Biochemist: Here are the two chains. The target is a PqqD family protein from Microbacterium, possibly one domain of it: MSSRYAIAPEVAWVDGTDGGRAQSIAYIARLDTAQLFELKDAAWLIWVLLDEGIDTADALRTEVDTLDAVVDFGPDGIEGFLSALEQTGLLVAA
The starting binder, a nanobody: QVQLVESGGGLVQPGGSLRLSCAASGFTSSTGSMGWFRQDPGKEREFVAALNYNGDIIAYADSVKGRFTISRDNAKNTLYLQMNNPKPEDTAVYYCARAKRSTLQLDEDEYDYWGQGTQVTVSS

Here is the predicted structure of the unmutated complex.
Amino acid sequence: MSSRYAIAPEVAWVDGTDGGRAQSIAYIARLDTAQLFELKDAAWLIWVLLDEGIDTADALRTEVDTLDAVVDFGPDGIEGFLSALEQTGLLVAA
Amino acid sequence: QVQLVESGGGLVQPGGSLRLSCAASGFTSSTGSMGWFRQDPGKEREFVAALNYNGDIIAYADSVKGRFTISRDNAKNTLYLQMNNPKPEDTAVYYCARAKRSTLQLDEDEYDYWGQGTQVTVSS
Repeated sequence: MSSRYAIAPEVAWVDGTDGGRAQSIAYIARLDTAQLFELKDAAWLIWVLLDEGIDTADALRTEVDTLDAVVDFGPDGIEGFLSALEQTGLLVAA
Repeated sequence: QVQLVESGGGLVQPGGSLRLSCAASGFTSSTGSMGWFRQDPGKEREFVAALNYNGDIIAYADSVKGRFTISRDNAKNTLYLQMNNPKPEDTAVYYCARAKRSTLQLDEDEYDYWGQGTQVTVSS
């Protein structure tokens, strides 16, 4: 069964718009470590959905399908993508 | 035989710019995550920037925020570091690194392959 994730409480982020550029990007900081992250395109989409409360791999996959979006998370799939964000401290198990 | 080769290093003035390249060859997959690290002689190697397999997830050290940009071109198997507004503190040997895994890696111990390094010197 899919793990549940939440955005970590020490994370701050903004949905980026930069000078009229048409890019989907999230700018994220871990306030406890000062590490800085940029999530683009598919990674941005998943991050926004997580912020909206869609919090499991299965729920995220369903939402991506509903949006008719084609998303490639590489060989580790969405589960690997979420696990990597947890490993970097951007997500926590909920 | 897999290989990472850095290029583009050299002398740069403060406030200028420099672009480092890292050509990857011999890898059977383009899915490895990549990063840049740097080291002064006698000091520990430090993280600069990294990205996942397609560049959708990027991390930067706070010290280079807003000045350096990491990118990759998987069609050319090349990783880049654009260094804008460099400071004397950025003087170091810069190393390209690649992991077998496709996901973002921040710790140098997670990287499996390393280049030879390229010297960047920012004049004071």
Where does the binder sit?

Structural biologist: On three neighbouring parts of the target: the strand A34 to K40, a loop around D72 to D76, and helix residues including A43, F81 and A84. In the binder, D56, I58 and Y60 pair backbone to backbone with the target's K40, E38 and L36, much as neighbouring strands do. Y53 and S102 reach the loop, while L104 and L106 pack on F37. Binder numbers simply count along the chain, not by an antibody scheme. Everything here, structures and binding effects alike, comes from computation, not from experiment.

Biochemist: So if I introduce D56K, R101L and Q105T together, does binding go down?

Structural biologist: Yes, it is predicted to drop sharply, so the working design stays as it started. D56 pairs with the target's K40 through its backbone, but its negative charge sits near D41. Lysine would ease that clash, yet it also lies beside K40. R101 only grazes Q87, and Q105 has no steady contact. The candidate's pose is too uncertain to show which mutation hurts.

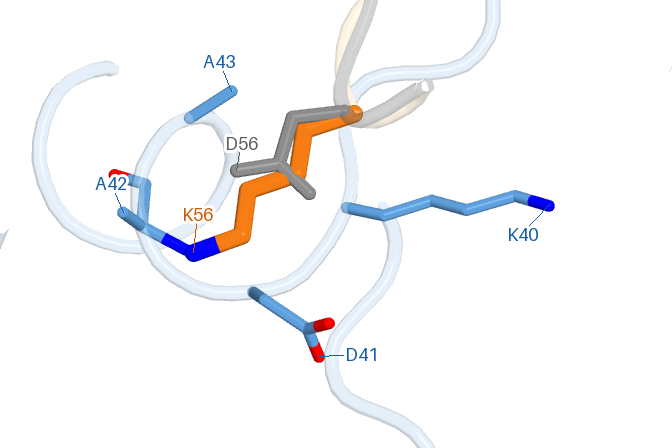
Close-up of D56K laid onto the earlier pose, near the target's K40, D41, A42 and A43, with the old side chain gray, the new one orange and the target blue. Dashes in these pictures mark polar contacts in a single prediction; some don't hold up in repeat predictions, and the text doesn't count them.

Biochemist: When comparing with the working design, has a candidate with only N54Y improved binding?

Structural biologist: No, predicted binding has declined, plainly rather than drastically, and N54 stays. That small polar residue has just a glancing contact with the target's D72. Tyrosine is much larger, and its bulk is probably awkward here, though the model doesn't settle on a pose that would prove it.

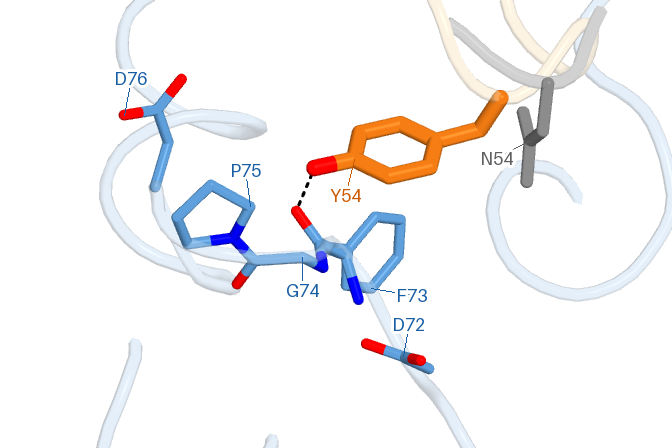
Close-up of N54Y beside the target's D72, F73, G74, P75 and D76.

Biochemist: Does combining Y53F, D56G and S102Q render the binder less effective?

Structural biologist: Yes, much less effective by prediction, so none is kept. Y53 hydrogen-bonds to the backbone of the target's D72 and G74 and packs on F73 and G74. Phenylalanine keeps the ring but loses the hydroxyl. S102 packs on P75 and hydrogen-bonds to D76, where glutamine is longer. With three changes and no reliable pose, the blame can't be divided.

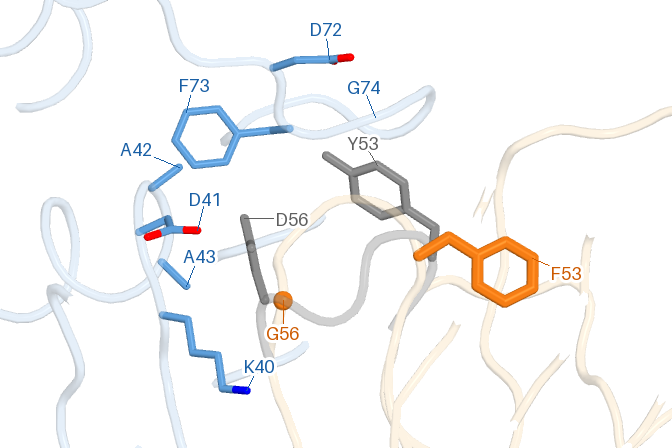
Close-up of D56G and Y53F laid onto the earlier pose, near the target's K40, D41, D72, F73 and G74.

Biochemist: Compare the I58N, A59W, S102N candidate with the working design: which binds more tightly?

Structural biologist: The working design, by a wide predicted margin. I58 pairs with the target's E38 through its backbone, and little A59 packs on F37. Tryptophan is far bulkier than alanine, so crowding is a fair suspicion. Still, all three mutations arrive together and the new interface is unresolved.

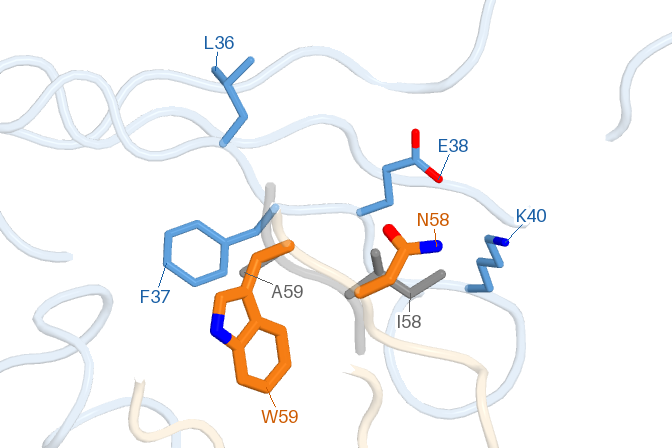
Close-up of I58N and A59W near the target's L36, F37, E38 and K40.

Biochemist: If I introduce Y53H, I57V and L106P, does binding go down?

Structural biologist: Yes, a large drop is predicted, and the working design is unchanged. I57 packs on the target's L39, A43 and F81, and valine is only a little smaller. L106 packs on F37, and proline offers less greasy surface there, which may matter. No trustworthy pose emerges to confirm it.

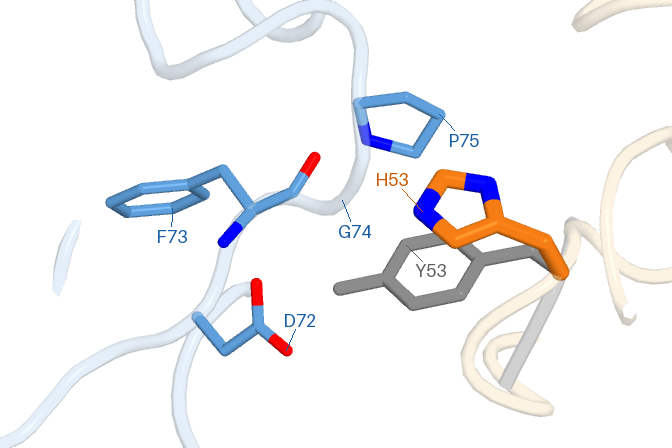
Close-up of Y53H laid onto the earlier pose, near the target's D72, F73, G74 and P75.

Biochemist: And D56Q, I58K and S102N: is binding better than the working design's?

Structural biologist: No, it is predicted to be far weaker. Glutamine removes the like charge near the target's D41, and lysine at 58 would bring a positive charge towards E38. Simple charge matching therefore doesn't account for the result. S102 changes too, and the candidate's contacts can't be read with any assurance.

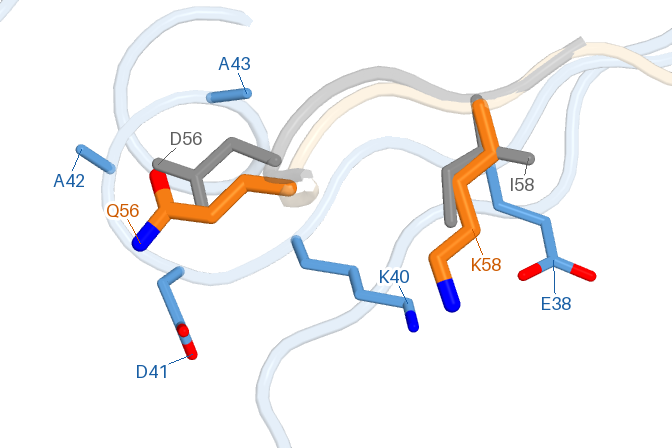
Close-up of D56Q and I58K laid onto the earlier pose, near the target's E38, K40, D41, A42 and A43.

Biochemist: Does the set Y53D, D56P, I58T make the binder less effective?

Structural biologist: Yes, far less effective in the predictions, so it is dropped. Aspartate at 53 replaces an aromatic ring with a negative charge, close to a loop that already carries D72 and D76. Repulsion is a likely part of the trouble, but D56P and I58T also touch the strand-pairing stretch, and the model can't place the result.

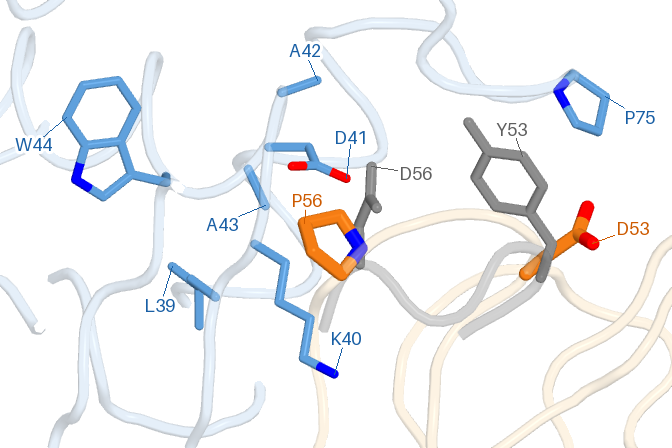
Close-up of D56P and Y53D laid onto the earlier pose, near the target's L39, K40, D41, A43 and P75.

Biochemist: Which binds more tightly, the working design or a candidate with Y53V, D56Q and A59F?

Structural biologist: The working design, with a large predicted advantage. Valine gives up both the ring and the hydroxyl that Y53 uses on the target's 72 to 74 loop. Phenylalanine puts extra bulk where A59 meets F37. Either could contribute, but neither is isolated, and the modelled pose is unsure.

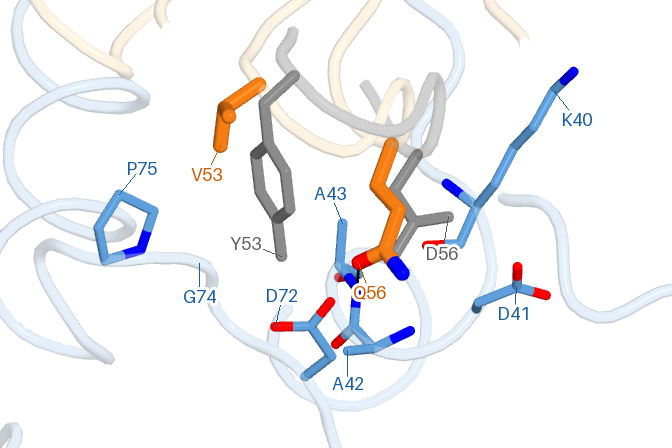
Close-up of D56Q and Y53V near the target's K40, D41, D72, G74 and P75.

Biochemist: Now S102T alone, against that same working design. Does binding go down?

Structural biologist: Yes, and the predicted fall is large. S102 packs on the target's P75 and hydrogen-bonds to D76. Threonine keeps the hydroxyl and adds just a methyl group, so the likely inference is that there is little spare room. This is a single mutation, so the loss belongs to it, even though the model finds no dependable new pose.

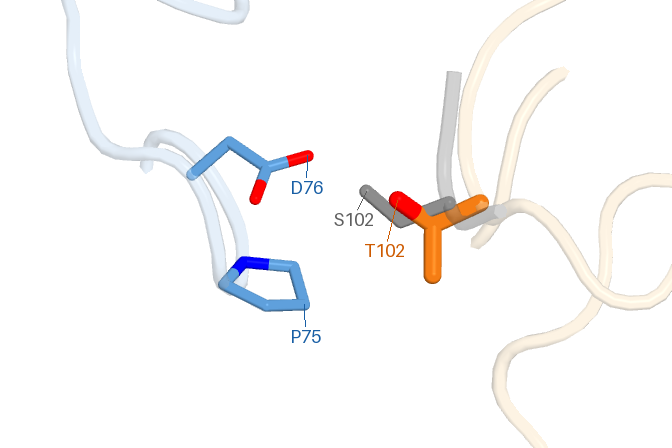
Close-up of S102T beside the target's P75 and D76.

Biochemist: Does a candidate with I57F, I58Y and L106Y improve binding?

Structural biologist: No, binding is predicted to decline sharply. I57 sits against the target's L39, A43 and F81, and L106 against F37. All three replacements are bulky aromatics, so overcrowding is plausible. The contacts they would make remain unknown, as does each one's share.

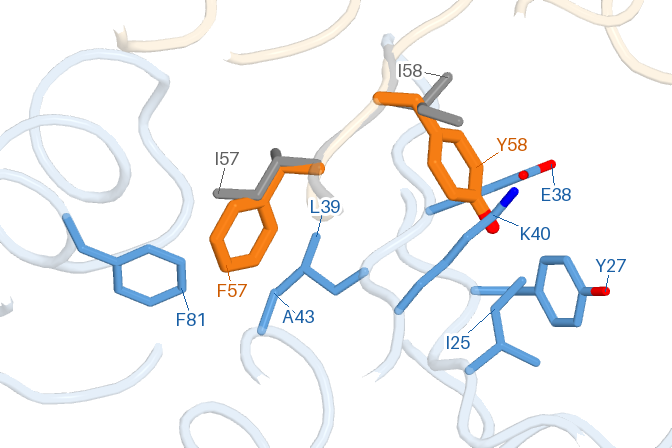
Close-up of I57F and I58Y laid onto the earlier pose, near the target's E38, L39, K40, A43 and F81.

Biochemist: Does Y53I, I57Y and I58R together render the binder less effective?

Structural biologist: Yes, much less effective by prediction, and the starting residues all stay. Isoleucine at 53 is greasy but not aromatic, tyrosine at 57 is larger than the residue it replaces, and arginine at 58 adds a charge. Losing the ring beside the target's F73 may hurt, but the trial can't separate the three effects.

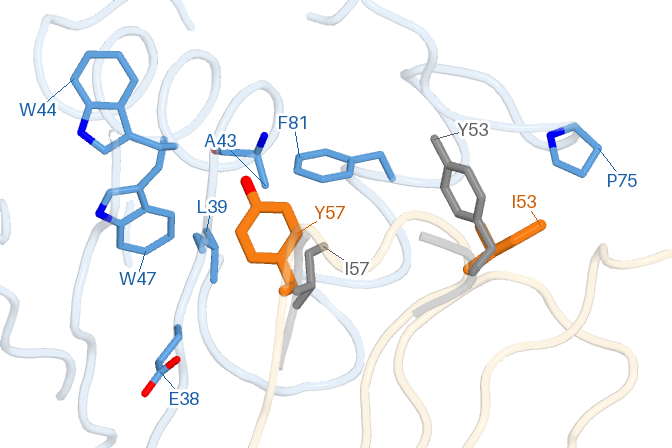
Close-up of I57Y and Y53I laid onto the earlier pose, near the target's E38, L39, A43, P75 and F81.

Biochemist: Compare an A99S candidate with the working design: which binds more tightly?

Structural biologist: The A99S candidate, by prediction, and plainly so. S99 is carried forward into the working design. Neither alanine nor serine has a steady contact with the target here, so the interface doesn't explain the gain.

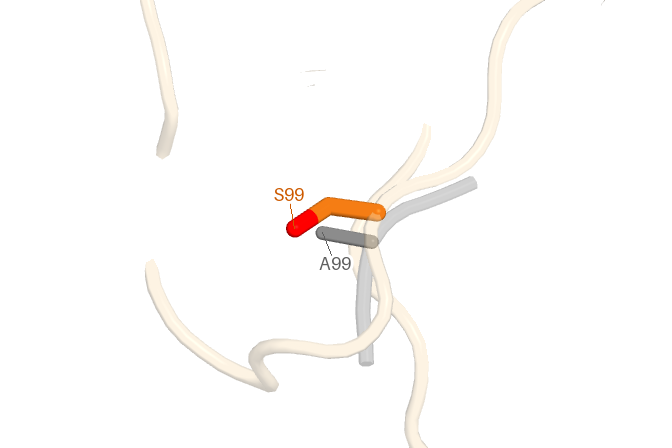
Close-up of A99S, with no target residue close enough to be drawn.

Biochemist: On top of S99, I introduce Y53F, I57V and L106I. Does binding go down?

Structural biologist: No, it is predicted to go up, again plainly, and all three are carried forward. F53 loses tyrosine's hydrogen bonds to the backbone of the target's D72 and G74 but packs on D72, F73 and G74. V57 keeps L39 and F81 while giving up A43. I106 moves from F37 to T88. S102 also gains a backbone hydrogen bond to D76, while Y60 stops packing on E38. Better packing by the ring may help, but the three mutations share the credit.

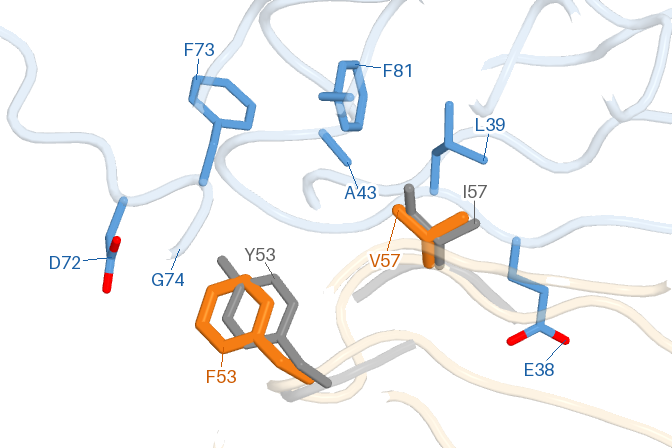
Close-up of I57V and Y53F near the target's L39, A43, D72, F73, G74 and F81.

Biochemist: With that as the working design, do N54Y, S102Q and T103S together improve binding?

Structural biologist: No, a steep decline is predicted, so they are rejected. S102 now bonds to the target's D76 through both backbone and side chain, and T103 packs on G80 and A84. Glutamine is bulkier than serine and may disturb that tight spot. The pose is unreliable, so T103S can't be judged from this group.

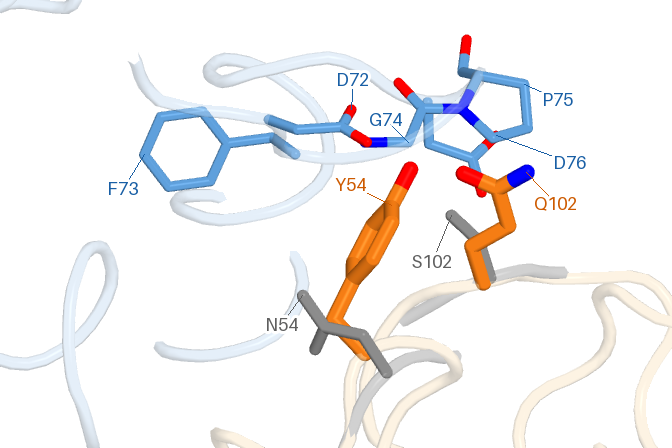
Close-up of S102Q and N54Y laid onto the earlier pose, near the target's D72, F73, G74, P75 and D76.

Biochemist: Does A59F, by itself, render the binder less effective?

Structural biologist: Yes, far less effective by prediction, and A59 stays. The odd part is that F59 gains contacts: alanine packs only on the target's F37, while phenylalanine packs on Q35, L36 and F37. Meanwhile, D62 loses its packing on A34. The extra bulk probably costs more in overall fit than its added contacts return.

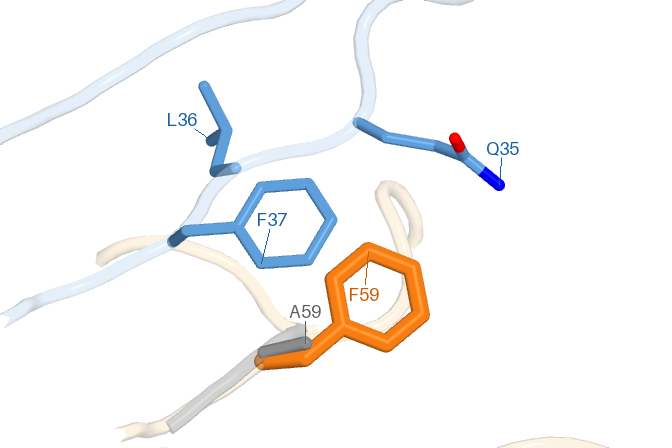
Close-up of A59F near the target's Q35, L36 and F37.

Biochemist: Which binds more tightly, the working design or a T31P, F53T, S102E candidate?

Structural biologist: The working design, by a large predicted margin. T31 packs on the target's P75, and F53 packs across D72, F73 and G74. Threonine has no ring to do that. Glutamate puts a negative charge near D76, so repulsion is likely, though the uncertain pose leaves the three effects tangled.

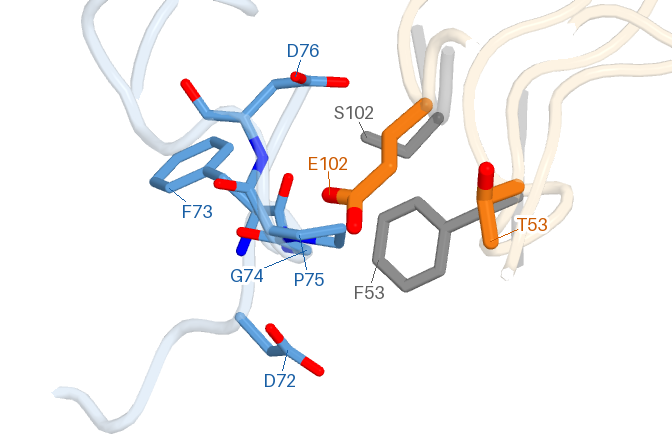
Close-up of S102E and F53T laid onto the earlier pose, near the target's D72, F73, G74, P75 and D76.

Biochemist: If I introduce D56I, T103S and I106L, does binding go down?

Structural biologist: No, it is predicted to go up plainly, and all three join the working design. I56 keeps the backbone pairing with the target's K40, packs on K40 and A43, and removes the like charge near D41. S103 trades packing on G80 and A84 for hydrogen bonds to D76, and L106 packs on both F37 and T88. Elsewhere, R101 gains a salt bridge with D76, while N54 and S102 gain side-chain bonds to the backbone of D72 and F73. V57 loses L39 and S102 loses P75. Relief of the charge clash is a reasonable partial explanation, not an isolated one.

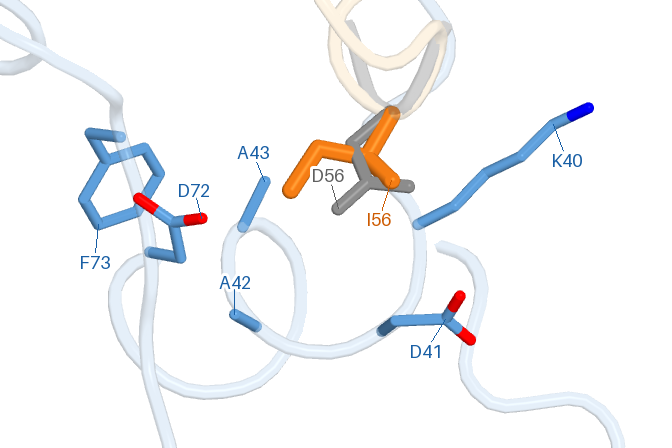
Close-up of D56I near the target's K40, D41, A42, A43, D72 and F73.

Biochemist: Against this working design, does a candidate with V57I, S102Q and Q105P show improved binding?

Structural biologist: No, binding is predicted to fall a long way. I57 still packs on the target's F81, but Q102 has only faint contacts in place of serine's bonds to F73 and D76. R101 loses its salt bridge with D76, and S103 loses its bonds there, gaining A84 and a bond to Q87 instead. I58 also packs on K40. Losing the polar grip on D76 probably outweighs those gains, though the mutations aren't separated.

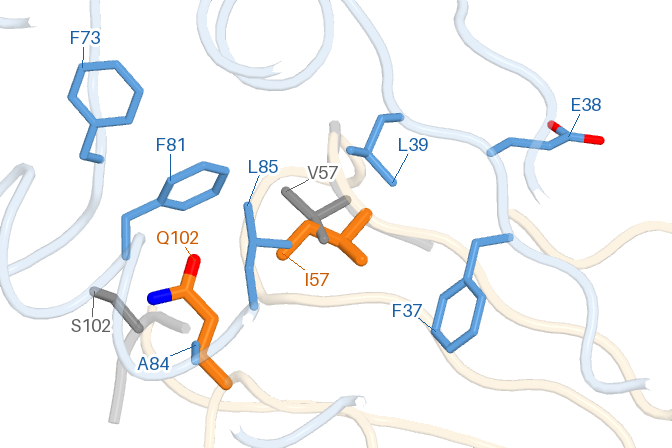
Close-up of V57I and S102Q near the target's F37, L39, F73, F81 and A84.

Biochemist: Does F53M, I58N and S102M render the binder less effective?

Structural biologist: Yes, much less effective by prediction, so the working design stands. Methionine at 53 is greasy but has no aromatic ring for the target's F73 loop. At 102, it can't replace serine's side-chain hydrogen bonds to F73 and D76. That loss likely matters, but no firm pose shows how the damage is shared.

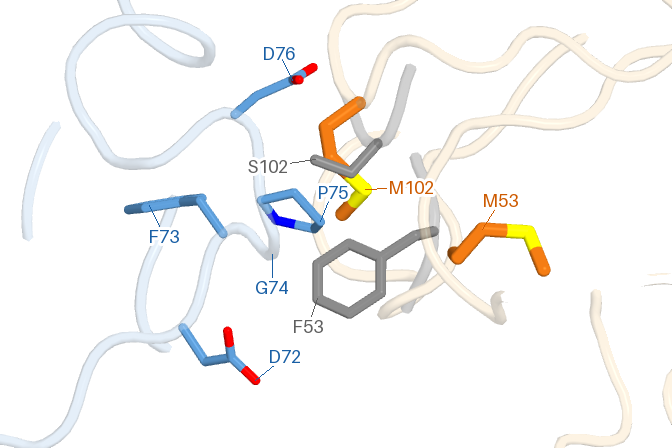
Close-up of S102M and F53M laid onto the earlier pose, near the target's D72, F73, G74, P75 and D76.

Biochemist: Which design is the overall best, then?

Structural biologist: The one carrying Y53F, D56I, I57V, A99S and T103S, with position 106 back to its original leucine. It is predicted to bind far better than the start.
Final design: QVQLVESGGGLVQPGGSLRLSCAASGFTSSTGSMGWFRQDPGKEREFVAALNFNGIVIAYADSVKGRFTISRDNAKNTLYLQMNNPKPEDTAVYYCARSKRSSLQLDEDEYDYWGQGTQVTVSS

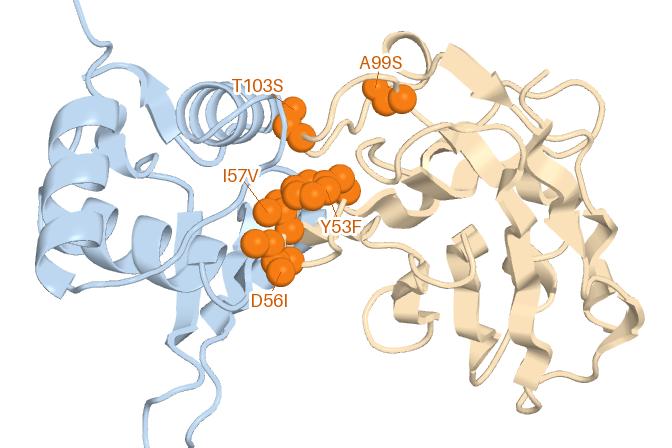
The whole final complex, with the target pale blue, the binder pale orange and the side chains that differ from the start as orange spheres.

Biochemist: So what does this target want from a binder?

Structural biologist: The predictions favor a strand-like stretch at 56 to 60 that pairs with the target's K40, E38 and L36. Within it, position 59 should stay small: A59F fails on its own. Isoleucine works at 56, beside K40 and A43, and a compact aliphatic suits 57. Keep isoleucine at 58, since every group replacing it does badly, though none isolates it.

At the 72 to 76 loop, they favor an aromatic at 53, with phenylalanine in the best design, and asparagine at 54 rather than bulky tyrosine. Serine at 102 looks critical: even threonine is predicted to cost a lot. R101 and S103 add a polar grip on D76, but S103 also appears in a failed group, so its value depends on its companions. Leucine at 106 serves the greasy patch by F37 and T88.

Avoid extra bulk at 59 and 102, and added negative charge near D72 and D76. S99 helps for reasons the contacts don't reveal. Most other lessons come from grouped mutations, so they are leads to test, not rules.